# Fitting a minibinder to a BrnT family toxin

The binder covers a broad surface of its target, a BrnT family toxin from the Microgenomates group. That surface offers two exposed strand edges, a helix bearing neighbouring phenylalanines, and a nonpolar patch bordered by arginines.

Target sequence: MVDDIVVDVLIVESDRPEHIAKHKITIDEVIQVIENDYVYIEGRGKRWLLIGKTKKGRFLTVIIGERREKNTYGLITSRPARRDERAFYKEFTIKVGGEENDQDKKN

Starting binder, 75 residues: QYERYRVRRRERAKGAAEVLREAKSPAQAERLFAIAVAVLAGFQKEDEELGEEEGEEELERFHELMMRILAARLQ

Structure prediction before any mutation:
């Protein structure tokens, strides 16, 4: 069931902005990630880990939980994406026959 | 006490299983599998608000699904 997430509404409990501010992340940045291309991994049936970028290109991981209302999720937390999470996102964007290769780059 | 944010949906959101299915070679599929498992495992260790038992079960479920997808691609 890993392909059935659709996020139309994000519920942000009152303590979540302060919680993610510890990582210098704003709710606006979280919304930017969800409104752009992202890759996701299903956790235990009610939680999802999303990896994407803000408008300024900052990689974030966003963890959300399923709510009873259709296509509605609650924000659990967000933090800077780890190196392996960024690598997974980049594999998501690689196209057939159009691999970006750093053959031509020096150093 | 909560705020509701309407999110404009993007058609380019993809799950890890879909990304693995769309891998262009068996080698890429193996690389994607390893990365996805590592990401989920790291998530479970970092989760300060949830029990480790929940995270461990989710890793096993995810691993089983991804193994089936990988096996199908190797034929």
């Amino acid at each position: 069931m890993v392909d059935d997430i659709v996020v139309d509404v994000l519920i942000v409990e009152s303590d979540r902005p302060e919680h993610i501010a510890k990582h210098k992340i704003t709710i606006d940045e979280v919304i930017q990630v969800i409104e752009n291309d992202y890759v996701y991994i299903e956790g235990r049936g009610k939680r999802w880990l999303l990896i994407g970028k803000t408008k300024k290109g900052r990689f974030l991981t966003v963890i959300i939980g399923e709510r009873r209302e259709k296509n509605t999720y609650g924000l659990i937390t967000s933090r800077p994406a780890r190196r392996d999470e960024r690598a997974f996102y980049k594999e998501f964007t690689i196209k057939v026959g159009g691999e970006e290769n750093d053959q031509d780059k020096k150093n | 006490q909560y705020e509701r944010y309407r999110v404009r949906r993007r058609e380019r959101a993809k799950g890890a299983a879909e990304v693995l299915r769309e891998a262009k070679s068996p080698a890429q599929a193996e690389r994607l599998f390893a990365i996805a498992v590592a990401v989920l495992a790291g998530f479970q260790k970092e989760d300060e608000e949830l029990g480790e038992e929940e995270g461990e079960e989710e890793l096993e479920r995810f691993h089983e699904l991804m193994m089936r997808i990988l096996a199908a691609r190797l034929q």

Every structure and every effect on binding described here comes from computation, and none from experiment. Each trial edits the parent, meaning the best binder so far, and only improvements are carried forward. Residues belong to the binder unless marked as the target's.

## Trial 1: V19→I + V39→M

V19, in the first helix, rests against target F88 and F92. V39, in the second, meets target I41, D84 and E85. If we enlarge both, should we expect improvement?

Result: No, expect no meaningful change. I19 adds target V39, while M39 gives up target I41 but reaches target F88 and R82. The gains and losses may cancel.

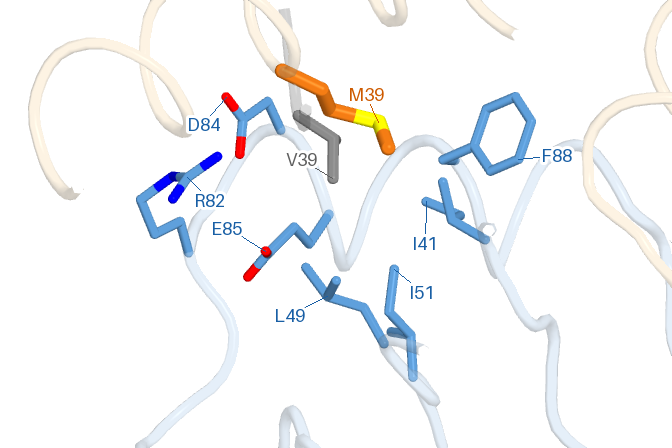
V39→M near target I41, D84 and F88, with the old side chain gray, the new one orange and target residues blue. In every panel, a dashed line is a polar contact in that particular model; only those that persist from model to model count as bonds in the text.

## Trial 2: L32→I

L32, in the second helix, lies against target E91. Would its isomer hold the target more firmly?

Result: Yes, far more firmly by prediction, and I32 enters the parent. It still touches target E91, while nearby I35 gains target A87 and A36 leaves target F88. Branching closer to the backbone may seat this helix better against the target's helix.

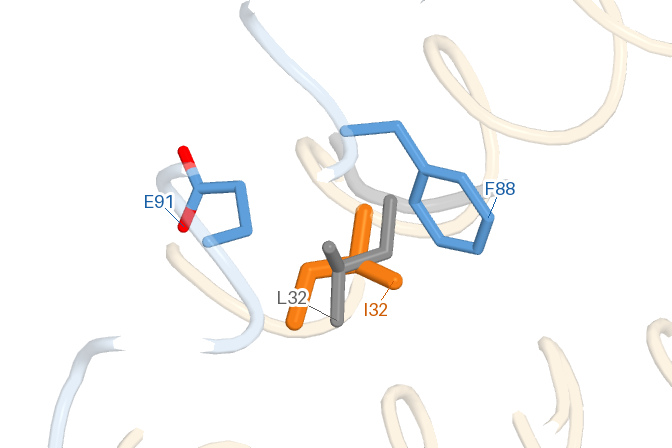
L32→I beside target F88 and E91.

## Trial 3: E48→R

E48, in the second helix, only grazes target R44. Where does reversing its charge leave the binder?

Result: Level with the parent in predicted binding. R48 finds no lasting partner on the target, so its charge probably matters little.

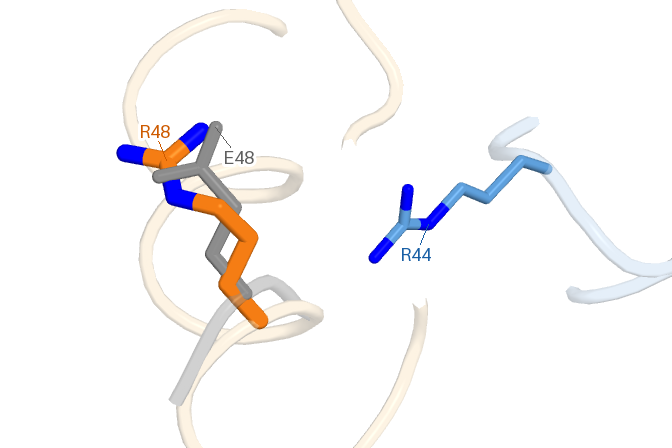
E48→R near target R44.

## Trial 4: V7→R + K14→I

V7, in a loop, nestles among target V7, D8, I34 and E35. K14, in the second strand, pairs its backbone with target Y38 and Y40 and touches target F92. Should we expect these replacements to help?

Result: No, expect a decline. R7 forms a salt bridge with target D8 but leaves target I34 and E35, while I14 keeps lysine's contacts. Lost packing at position 7 is the likelier cause, though the edits are not separated.

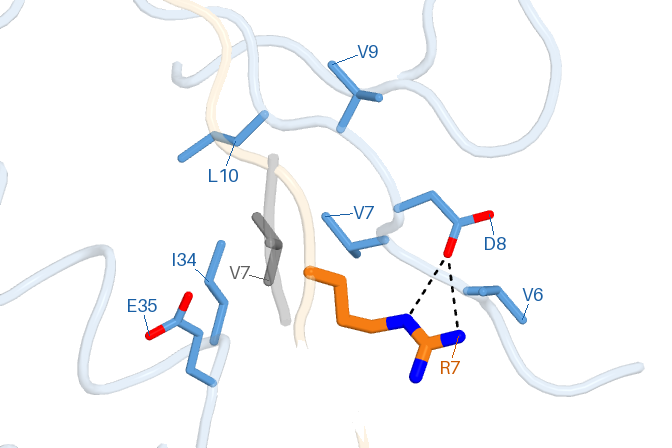
V7→R among target V7, D8, I34 and E35.

## Trial 5: E46→D

E46, in the second helix, forms salt bridges with target R79 and R82. Would a shorter acid grip more firmly?

Result: No, the modelled grip is about as firm as before. D46 keeps both bridges, suggesting that these flexible arginines accommodate either length.

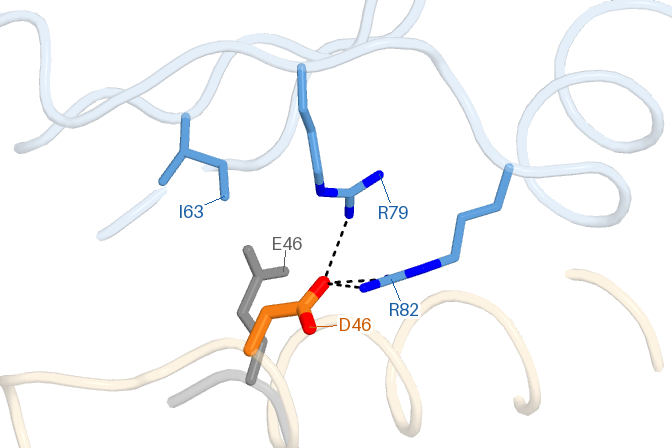
E46→D with target I63, R79 and R82.

## Trial 6: K24→Q

K24, in the loop after the first helix, leans on target I94. Where does a neutral glutamine place the binder?

Result: Even with the parent, as computed. Q24 merely brushes target V96, so the lysine's contact appears dispensable.

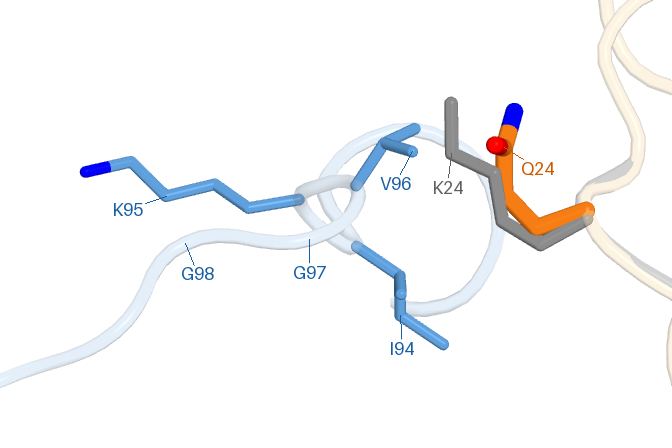
K24→Q near target I94, K95 and V96.

## Trial 7: A16→Y

A16, in the first helix, tucks against target I41 and F88 and shares a backbone hydrogen bond with target Y40. If we introduce tyrosine, should the binder improve?

Result: No, expect a large decline. Y16 keeps the same partners, so its contacts alone do not explain the drop. The ring may crowd a space suited to a methyl group.

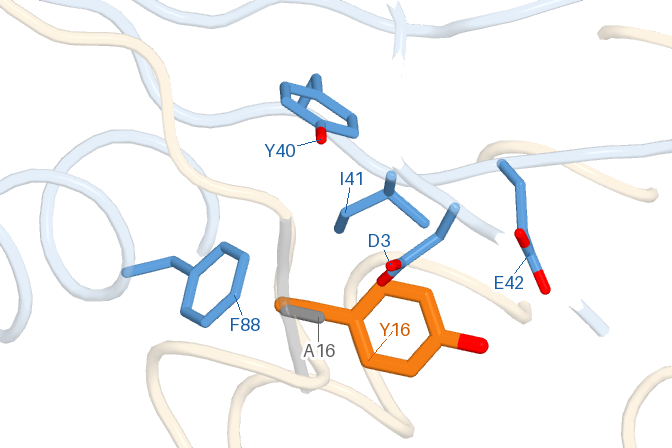
A16→Y beside target Y40, I41 and F88.

## Trial 8: R4→E + E46→L

R4, in the first strand, lies across target V9 and I11 and pairs with the charge of target E69. E46 bridges target R79 and R82. Would the edited binder hold on more tightly?

Result: No, far less tightly in the model. E4 keeps the packing and L46 touches target I63, but the salt bridges at both positions vanish. Their loss probably explains the fall, though we cannot divide the blame.

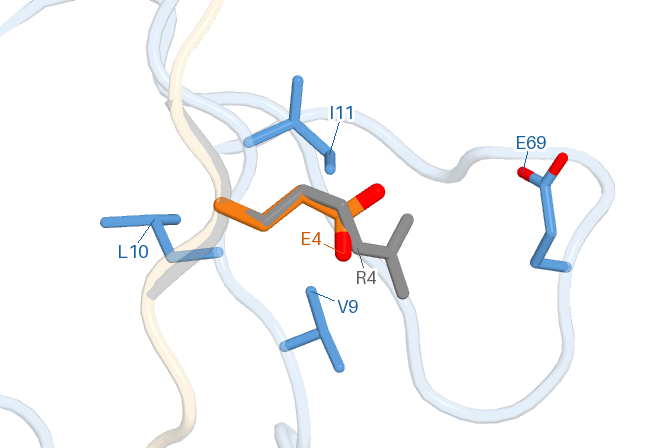
R4→E with target V9, I11 and E69.

## Trial 9: I32→M

I32 sits against target E91. Where does a longer, unbranched methionine stand relative to it?

Result: Far behind in predicted binding. M32 reaches target F92 as well, but A16 loses target I41 and V19 loses target F88. The extra reach may disturb the seating of the first helix.

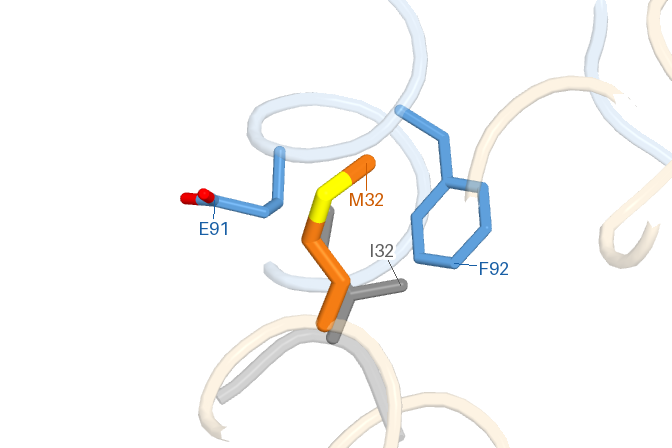
I32→M beside target E91 and F92.

## Trial 10: G15→L

G15, in the second strand, makes only glancing contact with target Y40. Should adding a leucine side chain improve the binder?

Result: No, a decline is expected. L15 does settle against target Y40, so the contacts offer no clear reason. Glycine may allow a backbone shape that leucine strains.

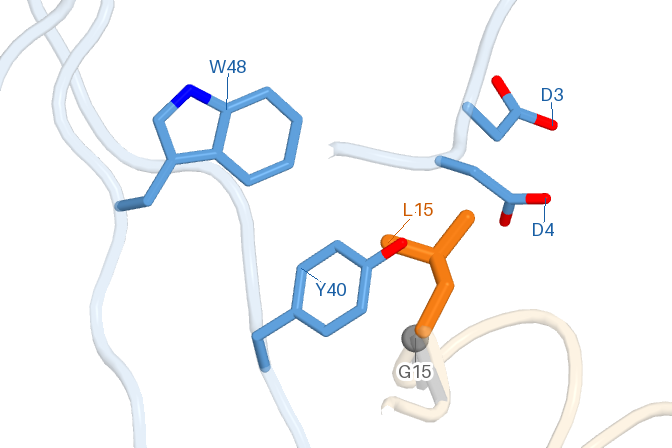
G15→L near target Y40 and W48.

## Trial 11: Q1→S

Q1, at the chain's tip, shares a backbone hydrogen bond with target S14. Would serine strengthen the hold?

Result: No, the computed hold is much the same. S1 keeps the bond, which presumably needs no particular side chain.

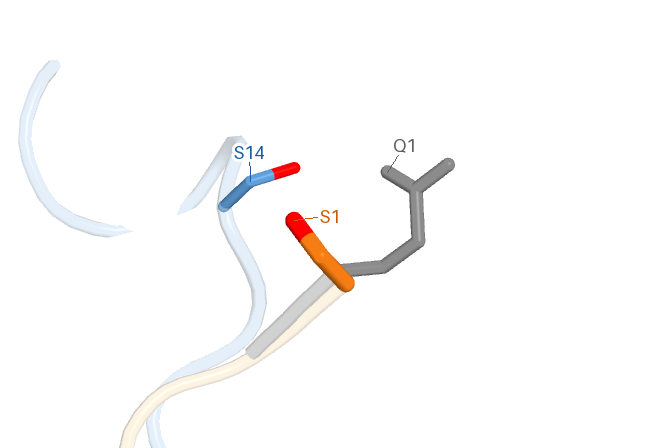
Q1→S beside target S14.

## Trial 12: L65→R

L65, in the third helix, scarcely reaches target M1. How does an arginine variant compare with the parent?

Result: Level, by prediction. R65 gains a salt bridge with target D3, but an exposed charge pair near a chain end may be worth little.

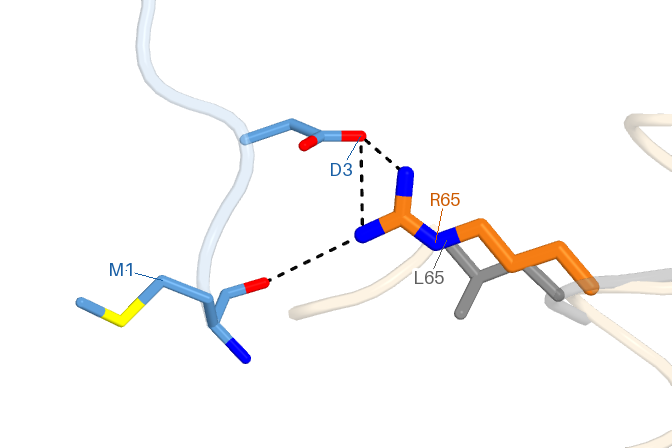
L65→R near target M1 and D3.

## Trial 13: F43→M + E58→N

F43, in the second helix, fits among target G43, R47, W48, L49 and I63. E58, in the third, sits near the like charge of target E42. Should we expect a gain from replacing both?

Result: No, expect a steep decline. The binder cannot be placed reliably, so its new contacts are unknown. Losing the well-surrounded ring is a plausible cause, but neither edit is tested alone.

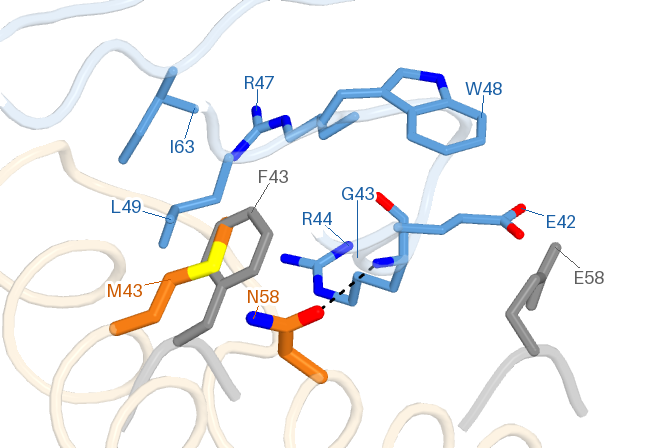
F43→M + E58→N with target E42, R47, W48, L49 and I63.

## Trial 14: K14→G

K14 pairs with target Y38 and Y40 through its backbone and also touches target F92. Would the binder hold more firmly without this side chain?

Result: No, about as firmly, the model suggests. G14 loses target F92 but keeps the strand pairing, which is probably this position's main contribution.

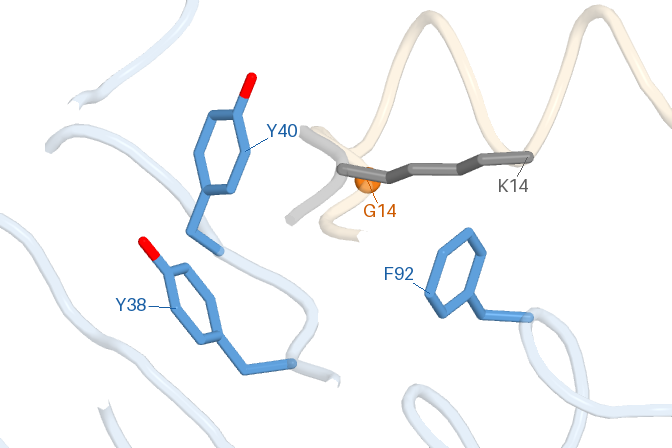
K14→G with target Y38, Y40 and F92.

## Trial 15: V7→K + I35→F

V7 contacts target V7, D8, I34 and E35, while I35, in the second helix, presses on target A87, F88 and E91. Where does a variant with larger residues at both stand?

Result: Far behind the parent, as predicted, with no trustworthy bound arrangement to inspect. Lysine may sacrifice the loop's packing, phenylalanine may wedge binder and target apart, or both.

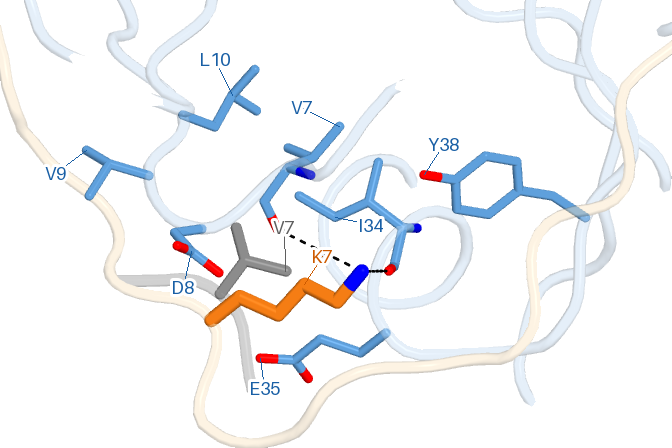
V7→K near target D8, I34 and E35.

## Trial 16: D47→L

D47, in the second helix, forms a salt bridge with target R47. If we make it nonpolar, should we expect a better binder?

Result: Yes, improvement is expected, and L47 joins I32 in the parent. Leucine lies against target G43, R44 and R47, while E52 takes over the salt bridge. Arginine has a hydrocarbon stem, and covering it while another acid pairs with the charged tip may explain the gain.

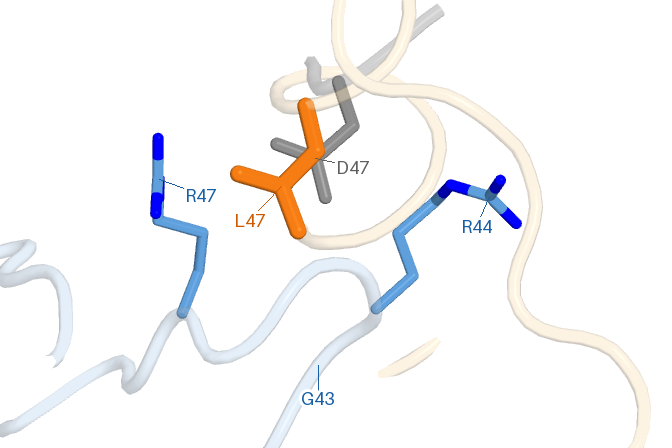
D47→L with target G43, R44 and R47.

## Trial 17: A16→F

A16 still sits against target I41 and F88. Would a ring without tyrosine's hydroxyl give a firmer hold than alanine?

Result: No, the predicted hold is weaker. F16 adds packing with target V39 and Y40, but binder V39 loses target I41. Both rings fare worse than alanine, which points to limited room.

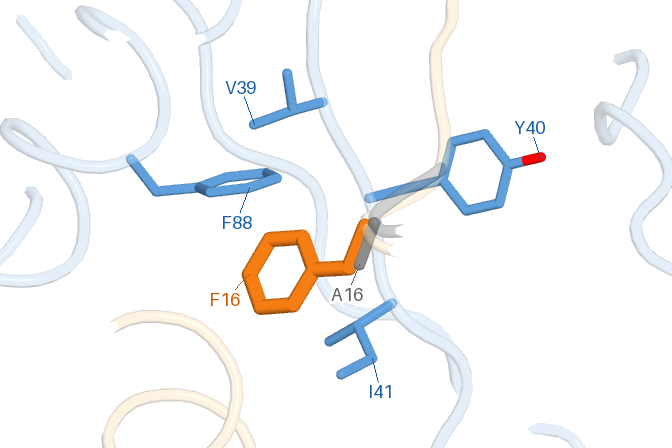
A16→F among target V39, Y40, I41 and F88.

## Trial 18: K14→L

K14 continues to pair with target Y38 and Y40 and to touch target F92. Where does leucine put the binder?

Result: On a par with the parent in modelled binding. L14 preserves those contacts. With glycine also tolerated, V7→R looks more suspect in trial 4, although isoleucine here remains untested alone.

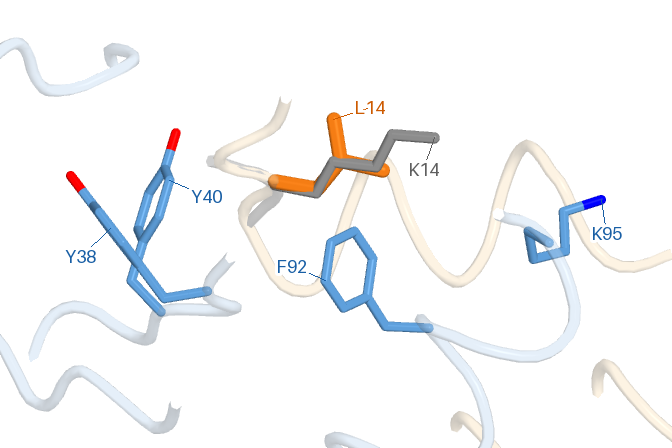
K14→L with target Y38, Y40 and F92.

## Trial 19: V19→L + Q44→L

V19 touches target F88 and F92. Q44, in the second helix, rests on target R44 and hydrogen-bonds to its backbone. Should two leucines improve the binder?

Result: Yes, expect improvement, and both are kept. L19 adds target V39, L44 covers target G43 and R44, and E53 and E58 form salt bridges with that arginine. These gains seem to outweigh the hydrogen bonds lost at positions 44 and 16, though neither edit can take sole credit.

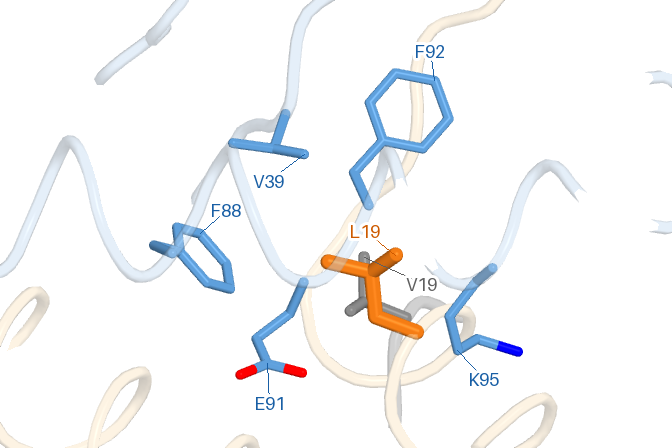
V19→L beside target V39, F88 and F92.

## The final design: V19→L + L32→I + Q44→L + D47→L

The best design in the series is predicted to bind far better than the start, and its interface is modelled with confidence.

Final sequence: QYERYRVRRRERAKGAAELLREAKSPAQAERIFAIAVAVLAGFLKELEELGEEEGEEELERFHELMMRILAARLQ

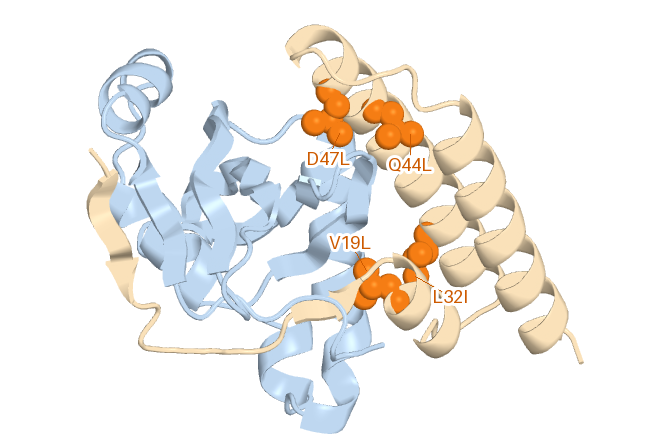
The final complex, with the target pale blue, the binder pale orange and side chains that differ from the start as orange spheres.

## What does this target want from a binder?

The predictions favor backbone pairing along both strand edges: E3 and Y5 with target V12 and L10, and position 14 with target Y38 and Y40. Between them, compact V7 appears preferable to a long, positive residue, though that evidence comes from paired edits. Small residues are favored at G15 and A16, where added bulk lowers predicted binding even when it adds contacts.

Against the target helix carrying F88, E91 and F92, the favored design places branched nonpolar side chains: L19, I32 and I35. Shape matters most clearly at position 32, where isoleucine ranks well above leucine and methionine.

At the arginine-bordered patch, the predictions favor aromatic F43 with L44 and L47 alongside, and acids at 46, 52, 53 and 58 to meet the charged tips. They caution against removing the salt bridges of R4 and E46 together, and show little benefit from the edits tried at positions 1, 14, 24, 48 and 65.